# Side-chain requirements of a minibinder against a Bacillota deaminase

A tryptophan on a β-strand stands out among the residues that the target, a CMP/dCMP-type deaminase domain-containing protein from Bacillota, presents to a helical minibinder of 85 residues. All structures and effects on binding described here are computed estimates, presumably reasonable, and none is measured.

Target sequence: MTELIQKQWKEHSICAAIVNEKMEIISTGKTTIAQTNDPTAHAEVNAIRSACKLLKTATLPTGYWLYSTFEPCPLCSSAIIWSGIDGVVYANDPRFRGSLPNWSFIKCKTILEQGYDIHPVALIEHFMLDDIKNYFTRHEI

Starting binder sequence: GNSKETSKLVFKVLALAQQIVAAIRKEDLKAFKKKKAELTKAMKKLLKDSPPDTKEDFERFEKQMTRAADNFEKKMKKRLKKKKQ

Here is the predicted structure of the unmutated complex.
């Protein structure tokens, strides 16, 4: 998680990681929309696809969490529910606020709450951003 | 505060949150109690040295984990009564 946040600060890109119950990183993802001509190739979707491919499963095992440097958009929030992810942690990097479209036109929290009956997903919002910023990046954003 | 120390505490808190949620879903009371005690200690230290904005986010997280823990303990207490019958 810390290394993923450091990469996000340096590259100014959204990154995601799938982490197992032992806190081991199983997969990572970054946005590749332009490179793949795929409008769904978001960091979170790419991380989920990579984890599922590695484990040869469409549904991730119990205890797997997704960590993202930015709030998942509605597309990614739904993918999280269907993937069997048990929890999500996201940071809200202010460097991407105001300069980019509001990708969370429906809040991740709302989608995960309404998808509870499909798969319950724990949510930790706005975690670690200011502490990570103080340690790993310049304060000039 | 020590910026490197704070980052280690944040990682530890997140790991404990994952382990607590997993213990709750597996109904593993022994693992739950151990990880909850560790979380309480780590959160006390983390909140002591946190700036106001970050402290509010950590307090919200702590309240969420406390509510989940209380709900689980109530469920397991009811199960214990059923076993004694």
């Amino acid at each position: 998680m810390t290394e993923l946040i450091q990469k996000q600060w340096k590259e100014h890109s959204i990154c995601a990681a799938i982490v197992n119950e032992k806190m081991e990183i199983i997969s990572t993802g970054k946005t590749t929309i332009a490179q793949t001509n795929d409008p769904t190739a978001h960091a979170e979707v790419n991380a989920i696809r990579s984890a599922c491919k590695l484990l040869k499963t469409a549904t991730l095992p119990t205890g797997y969490w997704l960590y993202s440097t930015f709030e998942p958009c509605p597309l990614c929030s739904s993918a999280i529910i269907w993937s069997g992810i048990d929890g999500v942690v996201y940071a809200n990097d202010p460097r991407f606020r105001g300069s980019l479209p509001n990708w969370s036109f429906i809040k991740c929290k709302t989608i995960l709450e309404q998808g509870y009956d499909i798969h319950p997903v724990a949510l930790i919002e706005h975690f670690m951003l200011d502490d990570i910023k103080n340690y790993f990046t310049r304060h000039e954003i | 505060g020590n910026s490197k120390e704070t980052s280690k505490l944040v990682f530890k808190v997140l790991a404990l949150a994952q382990q607590i949620v997993a213990a709750i879903r597996k109904e593993d009371l022994k693992a739950f109690k151990k990880k909850k005690a560790e979380l309480t200690k780590a959160m006390k230290k983390l909140l002591k040295d946190s700036p106001p904005d970050t402290k509010e986010d950590f307090e919200r997280f702590e309240k969420q984990m406390t509510r989940a823990a209380d709900n689980f303990e109530k469920k397991m207490k009811k199960r214990l009564k059923k076993k004694k019958q």

The starting binder, initially the best design so far, lays helix 1 across target Met23, Trp65, Tyr67 and Phe127, while helix 3 reaches target Ile124 and Phe127. All swaps are in the binder.

(1) When Ser3 to Val is introduced into the starting design, predicted binding holds steady. Neither side chain at this loop position makes a lasting contact with the target, and the swap is not kept.

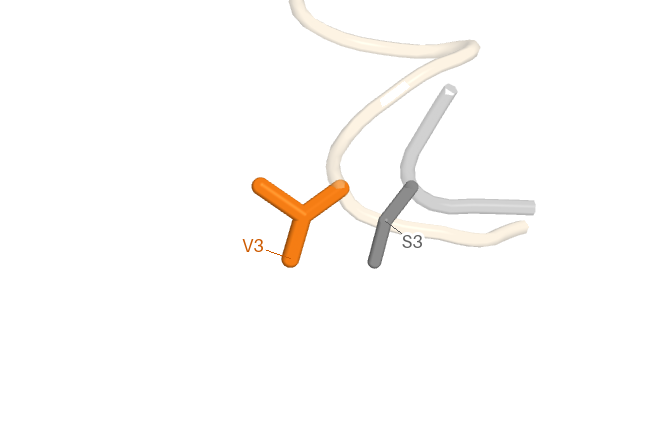
Ser3 to Val, with the old binder overlaid on the new pose, the old side chain gray and the new orange; target residues, otherwise blue, are too distant to appear. Only one of the repeated predictions is pictured each time, with dashes for its possible hydrogen bonds; the text follows the consensus of the predictions, so the two can differ.

(2) When Ser3 to Ala and Gln18 to Gly are introduced, the modelled complex is far weaker, with no reliable placement of the binder. Gln18, on helix 1, hydrogen-bonds to target Tyr67 and the Asn20 backbone while resting against Met23 and Trp65. Glycine offers no such side chain and favors helices poorly, making it the likelier cause.

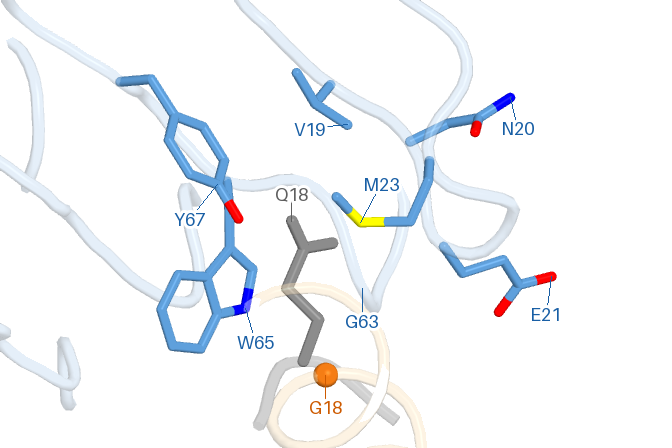
Gln18 to Gly, overlaid on the earlier pose near target Asn20, Met23, Trp65 and Tyr67.

(3) For predicted binding, Ala15 to Ile with Gln18 to Val is strongly detrimental. No dependable pose emerges. Valine cannot replace the glutamine's hydrogen bonds, and isoleucine may crowd target Met23, which Ala15 touches; either could be responsible.

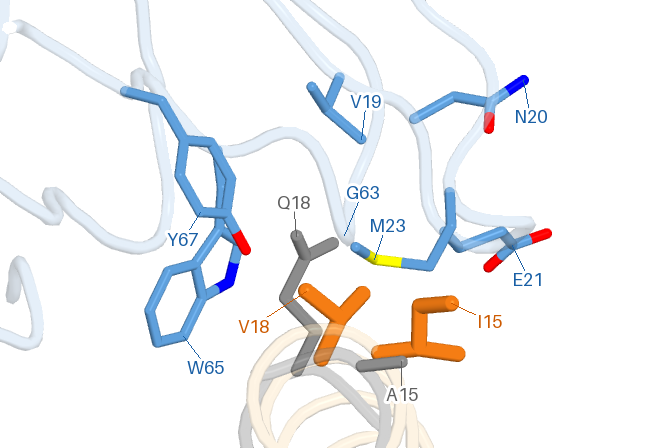
Gln18 to Val and Ala15 to Ile, overlaid on the earlier pose near target Asn20, Met23 and Tyr67.

(4) When Ala15 to Gln enters the best design so far, predicted binding is about unchanged. Glutamine still rests on target Met23, although binder Phe58 leaves target Phe127. The position apparently accepts a longer, flexible side chain without profit, and alanine stays.

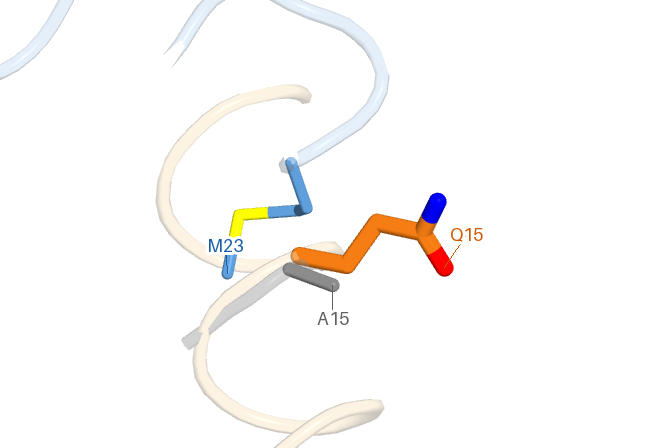
Ala15 to Gln beside target Met23.

(5) With Phe11 to Trp and Phe61 to Gln, the modelled complex is essentially no different. The pose shifts, and the larger ring on helix 1 adds target Tyr67 and Tyr135 to its Met23 contact, while glutamine on helix 3 only grazes target Ile124, where Phe61 packs. A gain may offset a loss; neither swap is kept.

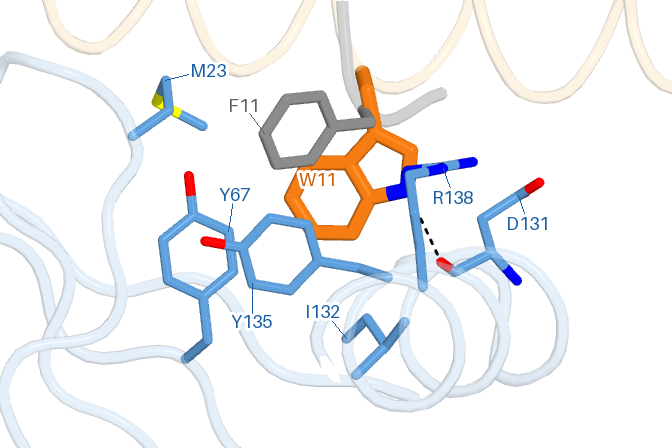
Phe11 to Trp among target Met23, Tyr67 and Tyr135.

(6) For predicted binding, Leu14 to Tyr is highly damaging. Leucine nestles from helix 1 against target Tyr67, Val89 and Phe127, whereas the variant cannot be placed with confidence. This nonpolar patch probably lacks room for a rigid ring tipped with a hydroxyl.

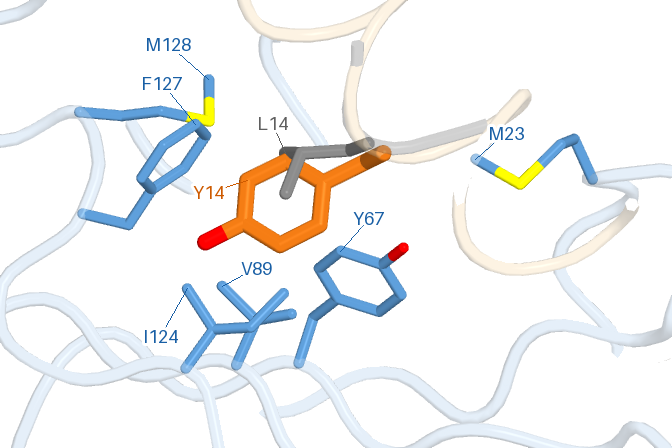
Leu14 to Tyr, overlaid on the earlier pose near target Tyr67, Val89 and Phe127.

(7) When Ser7 to Lys and Arg25 to Lys are introduced into helix 1, predicted binding declines. Lys7 reaches target Asp131, where serine has no steady partner. Lys25 keeps the salt bridge to target Asp86 and gains a hydrogen bond to His119, but loses arginine's bond to the Asp86 backbone. These contacts do not settle which swap is costly.

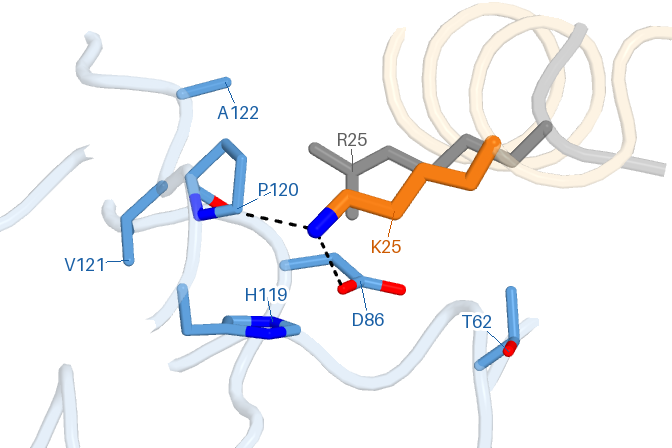
Arg25 to Lys near target Asp86, His119 and Pro120.

(8) With Ser7 to Leu and Thr54 to Phe, the modelled complex is about as tight as before. Both positions gain contacts, Leu7 with target Tyr135 and Phe136, and Phe54, in a loop, with target Met128. Added nonpolar contact thus need not help, and both swaps are dropped.

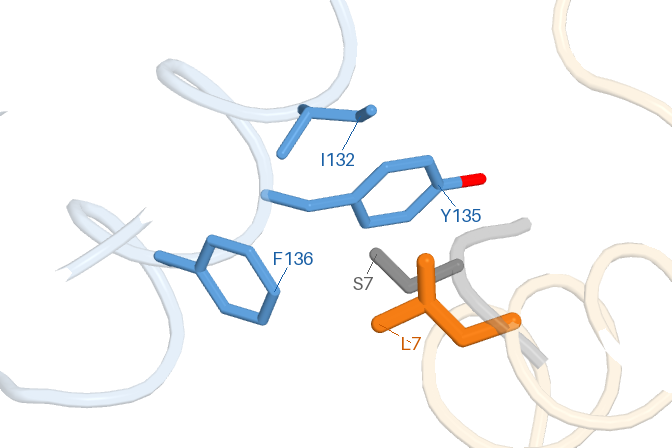
Ser7 to Leu beside target Ile132, Tyr135 and Phe136.

(9) For predicted binding, Ala17 to Leu is beneficial, and this variant becomes the best design so far. Alanine on helix 1 scarcely reaches target Trp65 and Ile124; leucine packs against both, plausibly filling a hydrophobic gap. The pose shifts, so that binder Ser7 hydrogen-bonds to target Asp131, while binder Phe58 and Phe61 leave target Phe127 and Ile124, respectively.

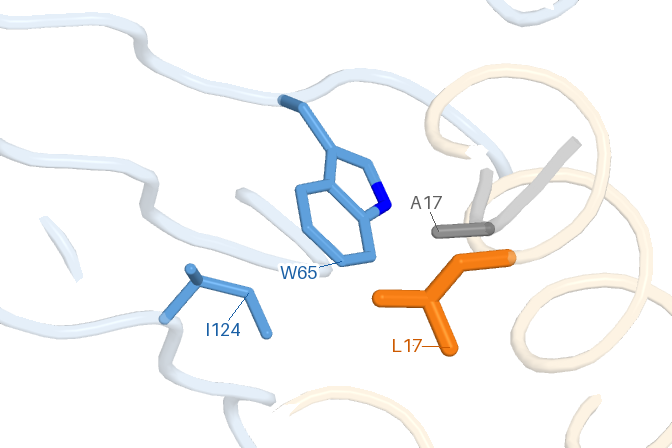
Ala17 to Leu with target Trp65 and Ile124.

(10) When Val21 to Asp and Arg25 to Lys are introduced into the Leu17 design, predicted binding falls sharply, leaving no trustworthy pose. Val21 on helix 1 lies against target Trp65, where burying a carboxylate should be costly. Lysine may also disturb the bonds from Arg25 to target Asp86, His119 and Pro120, so aspartate cannot be blamed alone.

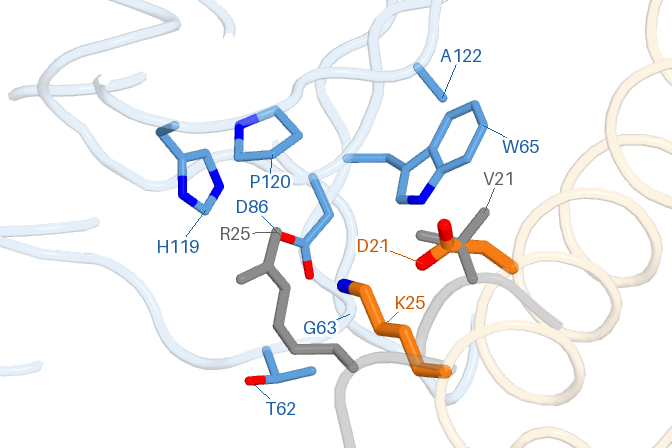
Val21 to Asp and Arg25 to Lys near target Trp65, Asp86 and His119.

(11) When Lys26 to Arg and Lys82 to Arg are introduced, the modelled complex is tighter, and both are carried forward with Leu17. On helix 1, Arg26 keeps the contact with target Thr62 and adds a salt bridge to Glu21. On helix 3, Arg82 retains the bridge to target Asp117 but loses a hydrogen bond to Tyr116, which binder Lys78 now supplies. Arginine's reach and broad charged group may suit these carboxylates, though neither swap is tested alone.

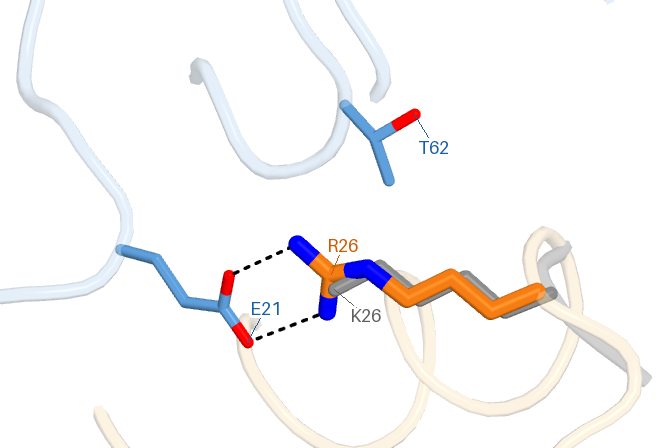
Lys26 to Arg beside target Glu21 and Thr62.

(12) For predicted binding, Phe72 to Gln is detrimental. The ring on helix 3 covers target Pro120, Val121 and Ala122, whereas glutamine finds no stable partner. Binder Met76 and Lys78 also lose contacts, suggesting that the ring holds this stretch of helix against the target.

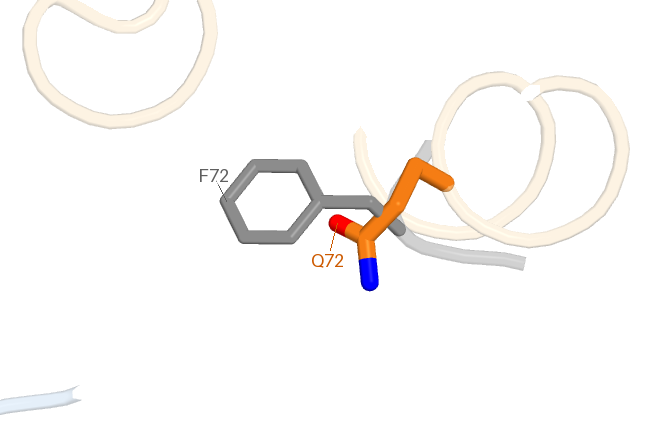
Phe72 to Gln, with the old binder overlaid on the new pose and no target residue near enough to draw.

(13) When Ala22 to Val and Lys78 to Glu enter the best design so far, predicted binding declines. Valine on helix 1 keeps alanine's contact with target Glu21 and adds Thr62, which binder Arg26 loses. Glutamate gives up lysine's hydrogen bond to target Tyr116 and may be repelled by neighboring Asp117. Either swap could explain the decline.

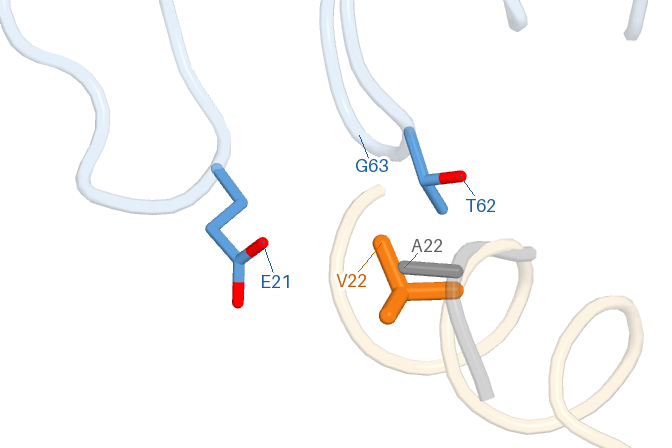
Ala22 to Val near target Glu21, Thr62 and Gly63.

(14) With Ser7 to Arg and Phe72 to Gln, the modelled complex is much weaker. Arginine exchanges serine's hydrogen bonds to target Asp131 and Arg138 for contact with Asn134. Gln72 again lacks a partner, and binder Leu17 leaves target Trp65 and Ile124. The loss exceeds that from Gln72 alone, implicating the arginine too.

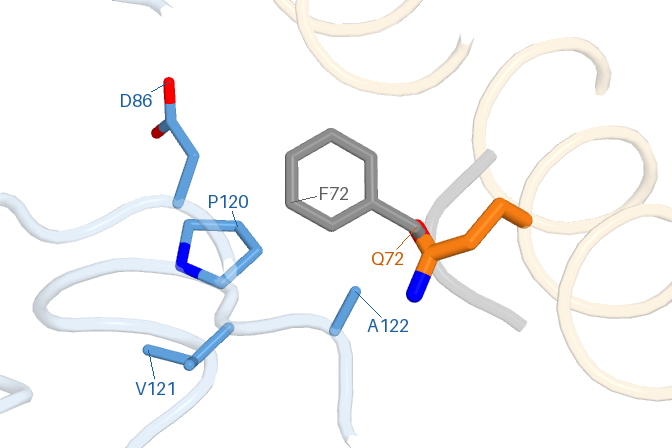
Phe72 to Gln near target Pro120, Val121 and Ala122.

(15) For predicted binding, Ser7 to Arg alone is severely detrimental. The same hydrogen bonds vanish, as does one from binder Asn2 to target Asp131. Position 7 tolerates leucine in variant 8, before serine has these partners; now a long cation probably fits poorly beside target Arg138.

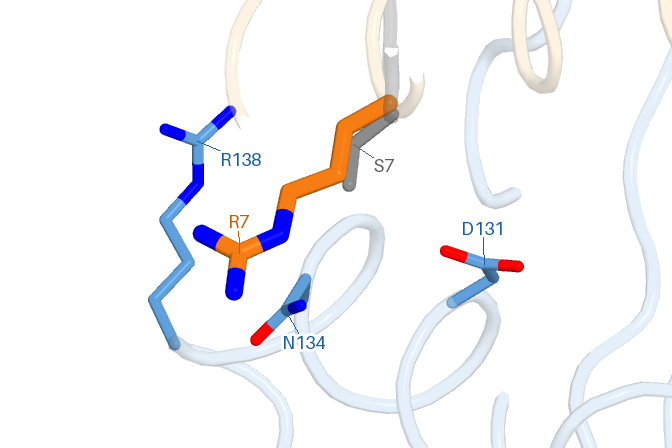
Ser7 to Arg with target Asp131, Asn134 and Arg138.

(16) When Met65 to Phe is introduced into the best design so far, predicted binding drops steeply. Methionine on helix 3 leans on target Ile124, but phenylalanine makes no lasting contact. The pose shifts and binder Leu17 loses both its partners, perhaps because a rigid ring cannot occupy the space of a flexible chain.

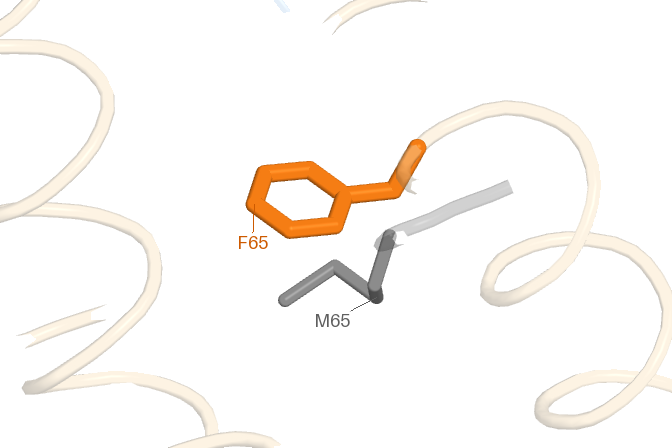
Met65 to Phe, with the old binder overlaid on the new pose and no target residue within drawing range.

(17) When Phe11 to Leu and Pro51 to Gly are introduced, the modelled complex is far weaker. Phe11 spans target Met23, Asp131 and Tyr135, of which leucine keeps only the last. Neither residue at position 51 steadily touches the target, but glycine could loosen that binder loop, so both swaps may contribute.

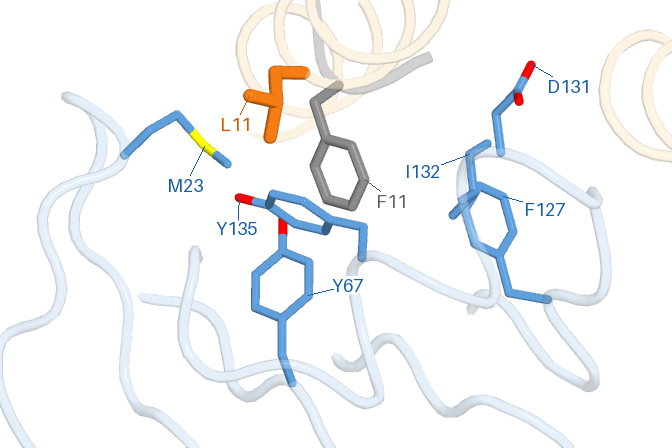
Phe11 to Leu among target Met23, Asp131 and Tyr135.

(18) For predicted binding, Ala68 to Phe is unfavorable. Alanine on helix 3 just brushes target Leu123 and Ile124. The ring instead meets target Ala122, while binder Leu17 and Gln64 lose their packing, as though the added bulk wedges the surfaces apart.

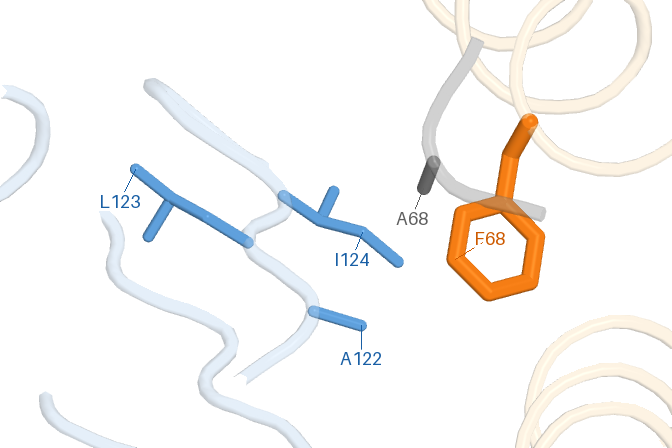
Ala68 to Phe beside target Ala122, Leu123 and Ile124.

(19) When Phe11 to Tyr and Gln64 to Trp enter the best design so far, predicted binding declines greatly. Tyrosine keeps target Met23 and Tyr135 but loses Asp131. On helix 3, tryptophan meets target Ala122, giving up glutamine's contact with Ile124 and hydrogen bond to the Glu125 backbone. The pose shifts, and the two effects cannot be separated.

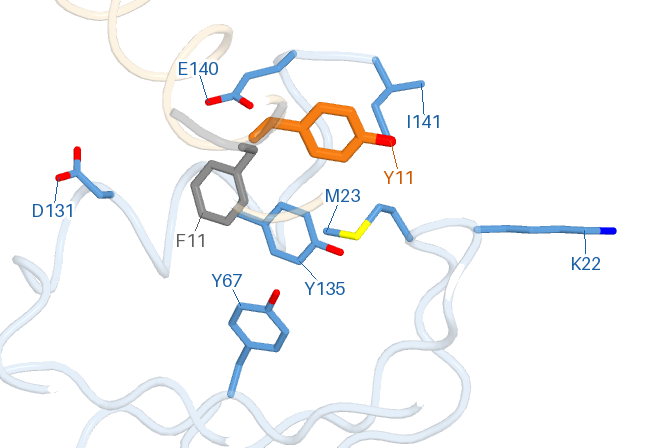
Phe11 to Tyr near target Met23, Asp131 and Tyr135.

The best design overall is variant 11, carrying Ala17 to Leu, Lys26 to Arg and Lys82 to Arg. It is predicted to bind far better than the start, through a confidently modelled interface.

Final binder sequence: GNSKETSKLVFKVLALLQQIVAAIRREDLKAFKKKKAELTKAMKKLLKDSPPDTKEDFERFEKQMTRAADNFEKKMKKRLKRKKQ

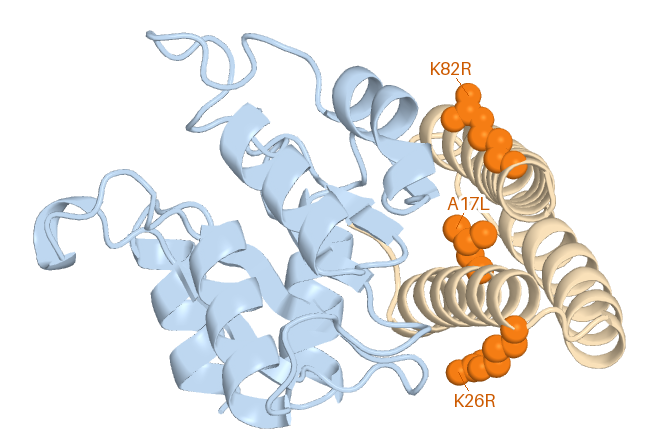
The final complex, with the target pale blue, the binder pale orange and side chains that differ from the start as orange spheres.

Against this target, the predictions favor a closely fitted nonpolar center on helix 1: Leu14 against target Tyr67 and Phe127, Leu17 against target Trp65 and Ile124, and Val21 against target Trp65, flanked by aromatic Phe11. Helix 3 appears best served by flexible Met65, small Ala68 and a ring at position 72 over target Pro120.

Around this center, the favored design keeps hydrogen-bonding side chains at Ser7, Gln18 and Gln64, and pairs Arg25, Arg26 and Arg82 with target Asp86, Glu21 and Asp117, respectively; except for Ser7, these positions are tested only in paired swaps. The predictions discourage the aromatic rings tried at binder positions 14, 65 and 68, arginine at 7 and glutamine at 72, and, less certainly, a charge at 21 or loss of the amide at 18.